# Design review: a nanobody against a bacterial FeoA-like protein

## The starting design

The starting design was a 116-residue nanobody modelled against a bacterial ferrous iron transporter FeoA-like domain-containing protein. Every structure here was computed, and every statement about binding was inferred from those models without any measurement.

Target sequence: MLFWPVCVGSSHFRIFNKKEFMIPFATQKLMSLWNLKEKEIAIICGLSENIPDRYRRRLRELGFHVDEKVLCVKRTFAGGPRLYRIGNCVYSLERDIADAIEVRKEIL

Starting nanobody: QVQLQESGGGLVQPGGSLRLSCAASGDVSSIKLMGWYRQSPGKQRELVATIWDNGNTKHVYSVKGRFTISRENAKNAWYLQMNSLKPEDTGVYYCHAADDFLASSWGQGTQVTVSS

The two are predicted to dock like this:
Amino acid sequence: MLFWPVCVGSSHFRIFNKKEFMIPFATQKLMSLWNLKEKEIAIICGLSENIPDRYRRRLRELGFHVDEKVLCVKRTFAGGPRLYRIGNCVYSLERDIADAIEVRKEIL
Amino acid sequence: QVQLQESGGGLVQPGGSLRLSCAASGDVSSIKLMGWYRQSPGKQRELVATIWDNGNTKHVYSVKGRFTISRENAKNAWYLQMNSLKPEDTGVYYCHAADDFLASSWGQGTQVTVSS
């Protein structure tokens, strides 16, 4: 299984769908990062309390901060790891890790 | 790097029990989480249970109350105790480990067959 974090350079970005103002009944569903669909963008809301504090700190060091945008770049087939982009870094995450990252989708 | 080896699979009748083992070697102190996954024929590999290095666990709904993930620190070994087995639990079971840098290691899998 070939899984590794990859940084592809430096850029700050806002890849996302900020739309105007107010859509009535806009929904923000909290979901695990694992469930983000390919090519969708979400906002990190938190890290599971089941993760040891040191590991939560490590994930934040890797860029998984509250309010950061994350893009699901690719979902590999057969339940394999999924590729996620935060900033200029692309991470390959298995489900047990990605399930520990909570996100919400932004409303367009 | 970490090497993982599963054992304990086999053929069992419905309602029976099995205990899977995952032995780790290499840089075992780097392991921060361990998970058991399974893959039934024609299906995607799915997570079954997770244990973090602080002892916290999580089991998927379909196995709650029947399966228990655990760790034996002295042996660098992790277990999946499977009770009340059902035919739908049939599949290849894999152990997975991840470190601080999100690097993953996988075992080769052990077959579990629950005959109806």

Residues are numbered sequentially along each chain, without an antibody numbering scheme.

The nanobody's CDR2 lay against target N50, I51 and P52, while CDR1 and CDR3 met the helix carrying target R54, Y55 and R58. Binder L102 rested among target L62, Y91, L93 and I97. Binder Y37 and H96 hydrogen-bonded to target D96, binder W106 did so to target E94, and framework Q44 and R45 met the target's A78 loop.

Each round made one or two swaps in the binder's parent sequence, the best design up to that point, and was compared with it.

## CDR3 and CDR2 along the target helix

Round 1 made the swap F101N, and predicted binding was greatly improved. The phenylalanine had leaned against target R58, whereas the asparagine hydrogen-bonded to it, and binder L102 gained contact with target L59 and F64. A small amide probably suited the arginine better and let the neighbouring leucine settle in. This variant became the parent sequence.

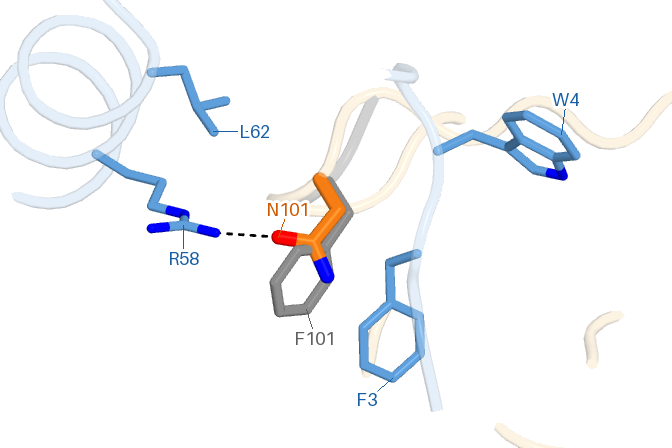
F101N near target R58 and L62, with the old side chain in gray, the new one in orange and target residues in blue. Each close-up shows one of several predicted models, with close polar atoms joined by dashes; only those that persist from model to model count as bonds in the text.

Round 2 combined D53S with N54I, which was expected to reduce affinity sharply. In the parent, binder D53 had grazed target P52 and binder N54 had rested on it. The variant could not be placed reliably, so neither swap could be singled out, and both were dropped.

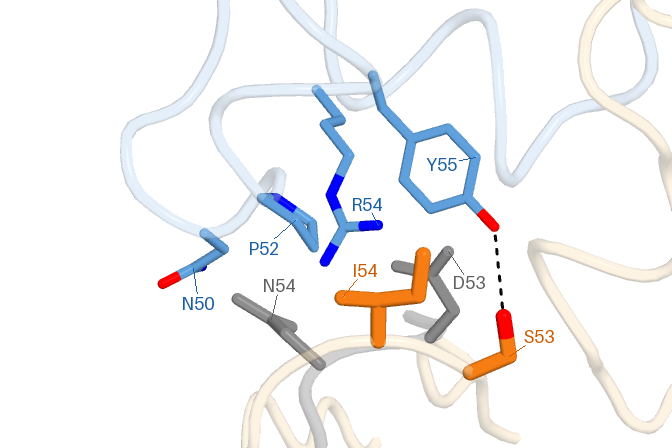
D53S and N54I with target N50, P52, R54 and Y55.

With N101V in round 3, predicted binding was reduced. The hydrogen bond to target R58 gave way to glancing contact with R58 and L62. Valine is small but has no polar group, suggesting that asparagine's advantage involved more than size. N101 stayed.

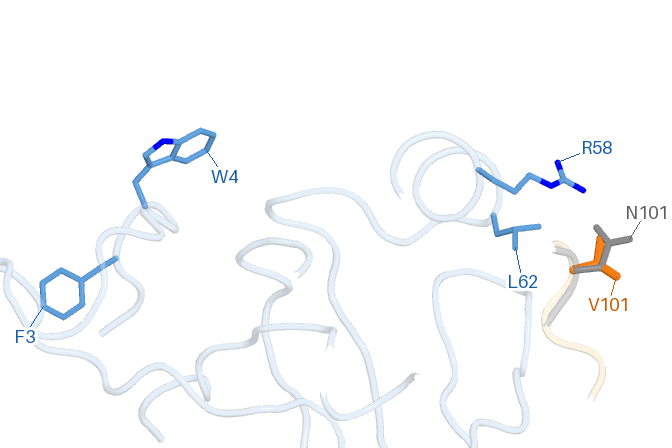
N101V beside target R58 and L62.

Round 4 tried N54I alone, and predicted binding was greatly reduced. The asparagine had lain against target P52, but the isoleucine variant gave no dependable model, leaving the contacts unable to explain the loss. The parent sequence was kept.

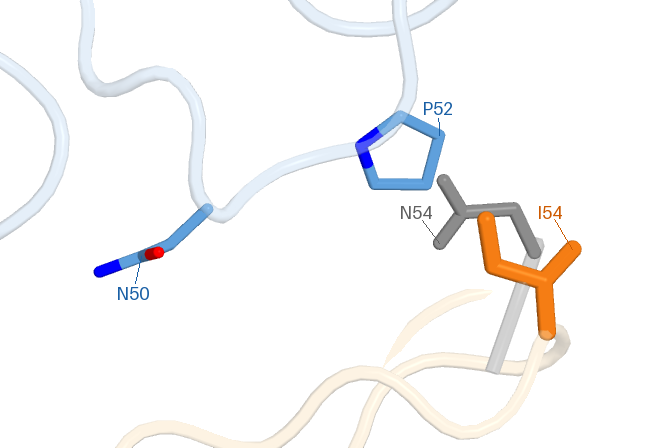
N54I with target N50 and P52.

Round 5 paired D100S with N101S, a combination expected to reduce affinity substantially. Binder position 100 still touched target Y55 but lost its backbone hydrogen bond to target R58, which S101 only brushed. Binder L102 also lost target L59 and F64. Serine may have been too short to replace asparagine, though either swap could have been responsible. Neither was retained.

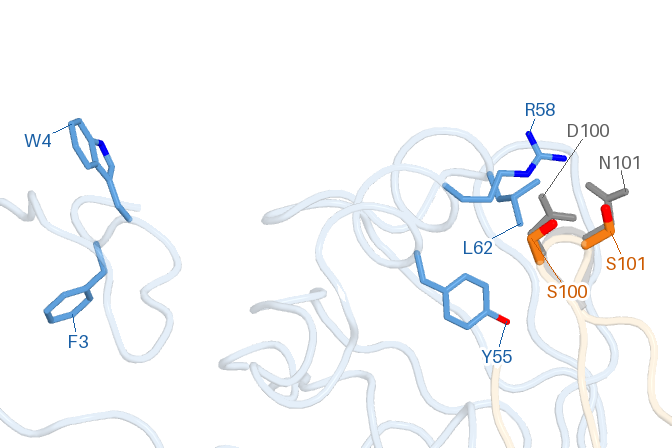
D100S and N101S near target Y55, R58 and L62.

## CDR1 and CDR2 beside target R54 and Y55

In round 6, K32M and D53S together improved predicted binding. Binder K32 had held a positive charge close to target R54; methionine removed it while still lying against target Y55. Binder S53 hydrogen-bonded to target R54, and binder R45 gained a salt bridge to target E94, although binder W52 and D99 lost their contacts with Y55. Relief of charge repulsion was a plausible contributor, but this round could not divide the credit. Both swaps entered the parent sequence.

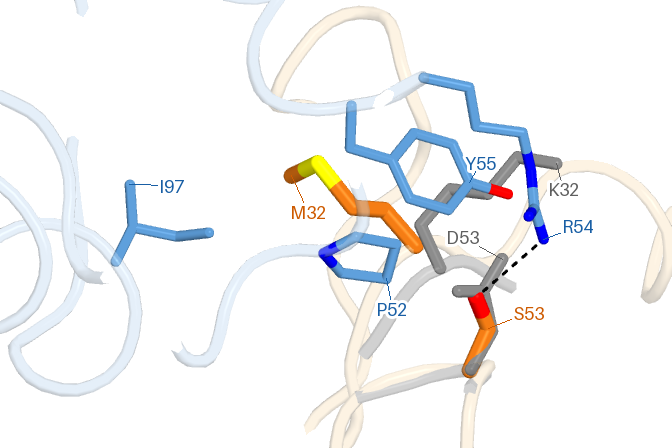
K32M and D53S with target P52, R54, Y55 and I97.

Round 7 returned to N54I, and this time predicted binding was improved. Where asparagine had reached only target P52, isoleucine also covered R54 and Y55. Binder W52 regained target Y55 while leaving N50 and A100, and binder Y37 lost a hydrogen bond to the backbone of target R95.

This variant differed from that of round 2 only by K32M, so the benefit of isoleucine appeared to depend on position 32. Perhaps CDR2 could settle against this patch only once the nearby lysine was gone. I54 was carried forward.

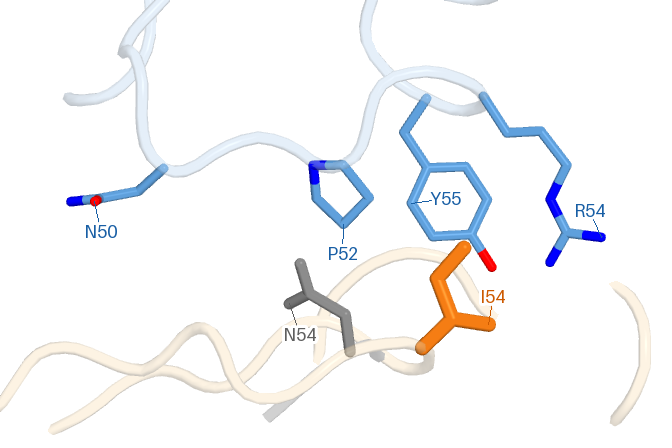
N54I beside target N50, P52, R54 and Y55.

## Around the target's N50 loop and Y55

Round 8 introduced T57A and left predicted binding essentially unchanged. Alanine still touched target N50 but could not make threonine's hydrogen bond to its backbone, so that bond seemed to contribute little. The parent kept T57.

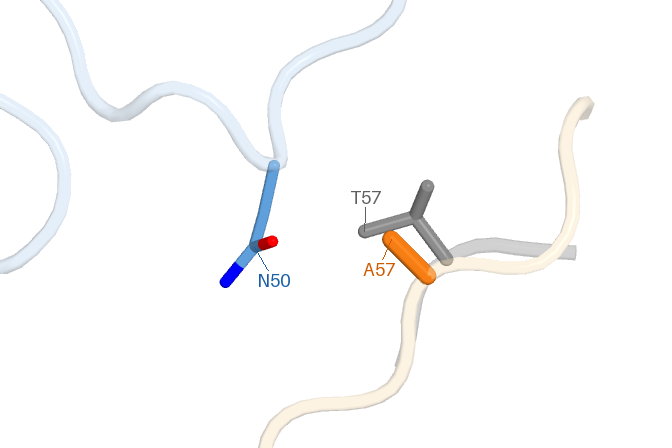
T57A next to target N50.

The round 9 swap, I31G, was expected to reduce affinity severely. Binder I31 had hydrogen-bonded to target Y55 through its backbone, and the variant had no trustworthy placement. Glycine could in principle make the same bond, so the cause may have been a looser CDR1. The swap was discarded.

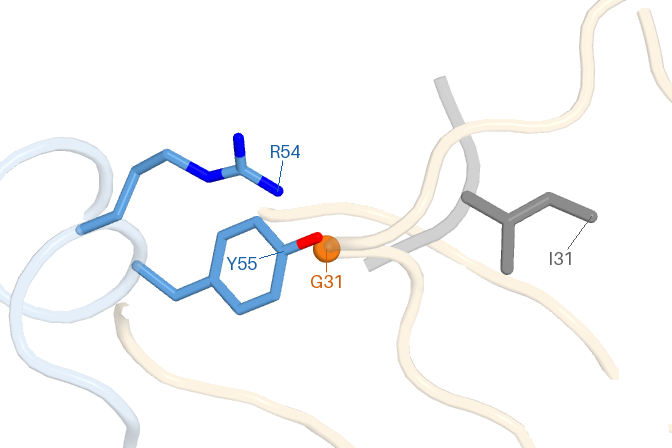
I31G near target R54 and Y55, with the variant laid onto the parent's pose.

For T57L in round 10, predicted binding was about the same. Leucine gave up the hydrogen bond to target N50 but touched both N50 and I51, while binder W106 lost its hydrogen bond to target E94. Position 57 thus appeared tolerant of both smaller and larger nonpolar side chains. The parent sequence stood.

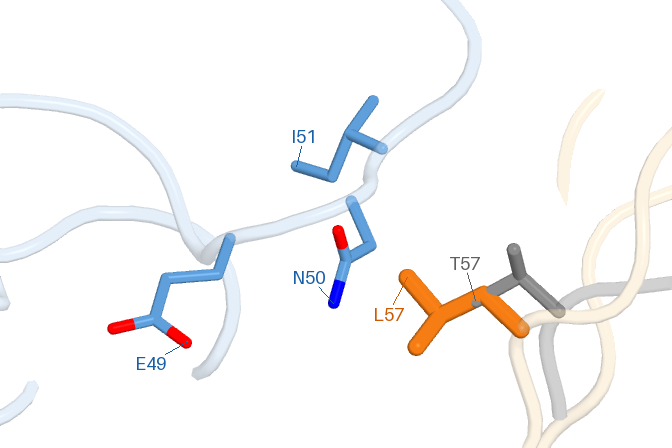
T57L with target E49, N50 and I51.

## The target's P52 patch and D96 helix

Round 11 brought M32L and I54S, and predicted binding was greatly reduced. Binder L32 kept contact with target Y55, but S54 touched only target P52, losing R54 and Y55. Contacts gained elsewhere, including binder W52 with target A100, did not compensate. Lost nonpolar coverage was a likely cause, though M32L was not tested separately. Both swaps were set aside.

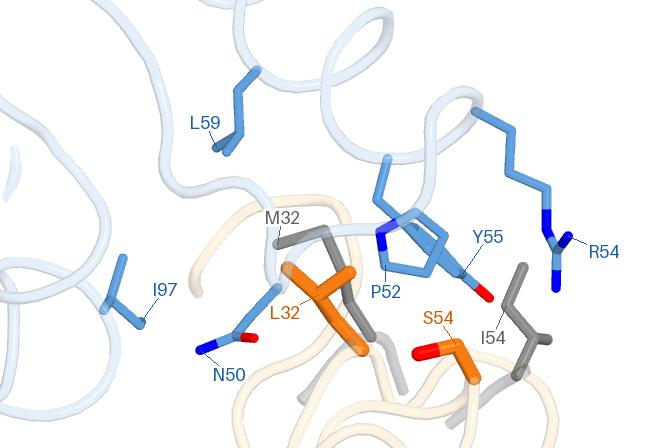
M32L and I54S with target P52, R54, Y55 and L59.

T50R and I54L, made together in round 12, were expected to reduce affinity markedly. Binder T50 had sat against target D96, and binder I54 against target P52, R54 and Y55. No reliable complex emerged, even though an arginine near an aspartate might look attractive. Neither swap was kept.

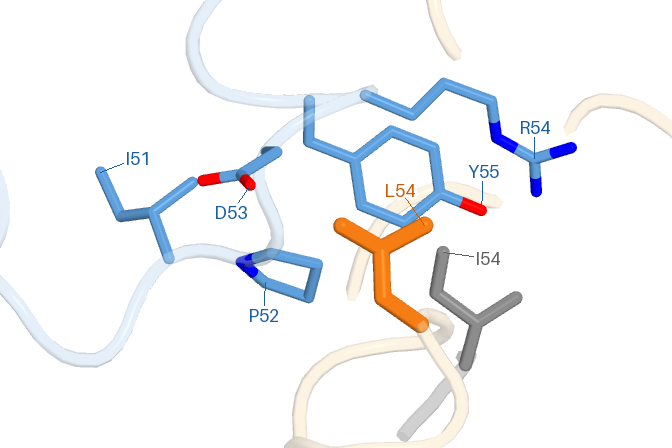
I54L near target P52, R54 and Y55, with the variant laid onto the parent's pose.

Round 13 joined L33Q to I54S, and predicted binding fell steeply. Binder L33 had lain against target D96 and I97, so the pair put polar groups at two nonpolar contact points. That may explain why the variant could not be positioned with confidence, but the swaps' separate effects were unresolved. The parent was retained.

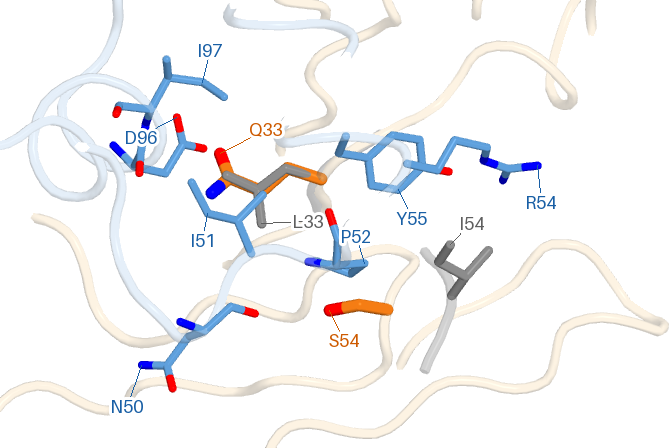
L33Q and I54S near target P52, Y55, D96 and I97, with the variant laid onto the parent's pose.

After I54M in round 14, predicted binding was effectively unchanged. Methionine covered target P52, R54 and Y55 as isoleucine had, suggesting that a similar nonpolar bulk sufficed. Binder W52 gained target A100, and binder R45 lost its backbone hydrogen bond to target A78. I54 stayed.

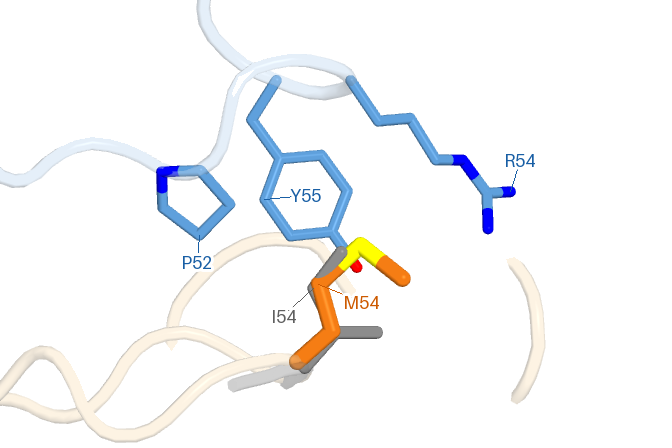
I54M against target P52, R54 and Y55.

In round 15, L33K with I54W was expected to reduce affinity greatly. The parent's contacts with target I97 and the P52 patch could not be followed in the variant, whose placement was uncertain. A charge beside I97 or an oversized ring at binder position 54 could each have interfered. Both were rejected.

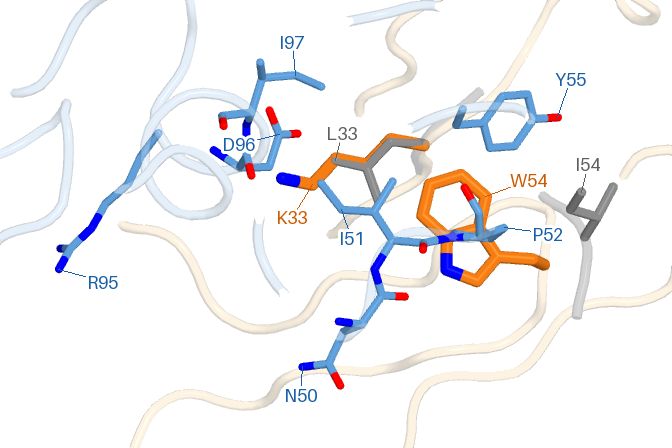
L33K and I54W near target P52, Y55, D96 and I97, with the variant laid onto the parent's pose.

Round 16 tested I54L alone, with no appreciable change in predicted binding. Leucine preserved the contacts with target P52, R54 and Y55. Binder W52 gained target A100, while binder Q44 and R45 lost contacts with target G79 and A78. This pointed to T50R as the damaging swap in round 12, perhaps because arginine crowded the space at target D96. The parent kept I54.

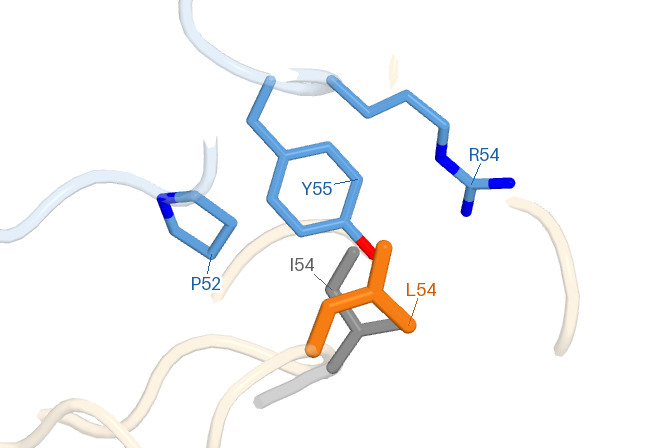
I54L beside target P52, R54 and Y55.

Round 17 made W52L, and predicted binding was greatly reduced. The tryptophan had spanned target I51, P52 and Y55, and the leucine variant yielded no credible complex. The smaller side chain probably could not cover the same surface, and W52 was retained.

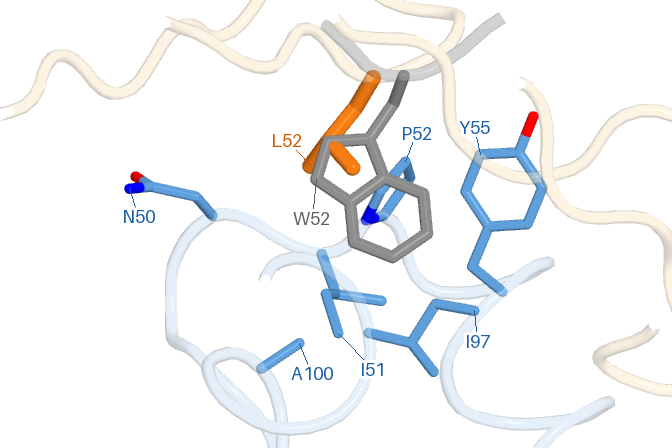
W52L with target I51, P52, Y55 and A100.

## What this target wants from a binder

The best design came from round 7 and carried K32M, D53S, N54I and F101N. Its interface was modelled with confidence, and its predicted binding was greatly improved over the start.

Final nanobody: QVQLQESGGGLVQPGGSLRLSCAASGDVSSIMLMGWYRQSPGKQRELVATIWSIGNTKHVYSVKGRFTISRENAKNAWYLQMNSLKPEDTGVYYCHAADDNLASSWGQGTQVTVSS

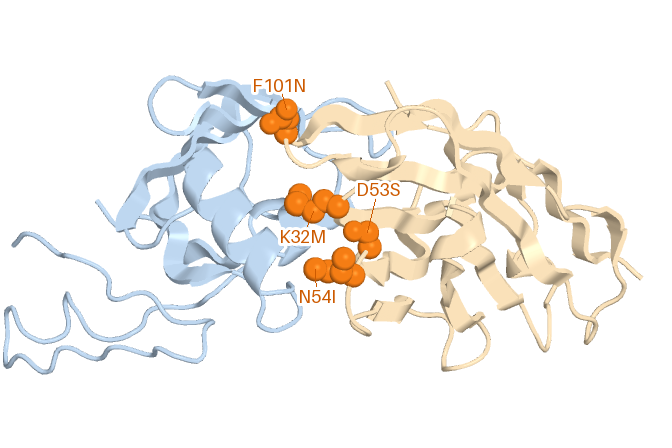
The whole final complex, with the target in pale blue, the binder in pale orange and side chains that differ from the start as orange spheres.

The predictions favored nonpolar coverage of target P52, R54 and Y55: tryptophan at binder position 52, and isoleucine, leucine or methionine at 54, provided M32 and S53 were in place. At target R58 they favored asparagine at binder position 101, with L102 beside it in the hydrophobic patch of target L59, L62, F64, Y91, L93 and I97.

Binder Y37, H96, R45 and W106 supplied polar partners for target D96 and E94. Like L102, they were never swapped, so their importance was inferred from contacts alone. Binder position 57 was permissive.

The predictions argued against lysine at binder position 32 near target R54, glycine at 31, arginine at 50, leucine at 52 and valine or phenylalanine at 101. Polar or charged residues at 33, serine or tryptophan at 54, and serines at 100 and 101 also fared poorly, though only in paired swaps.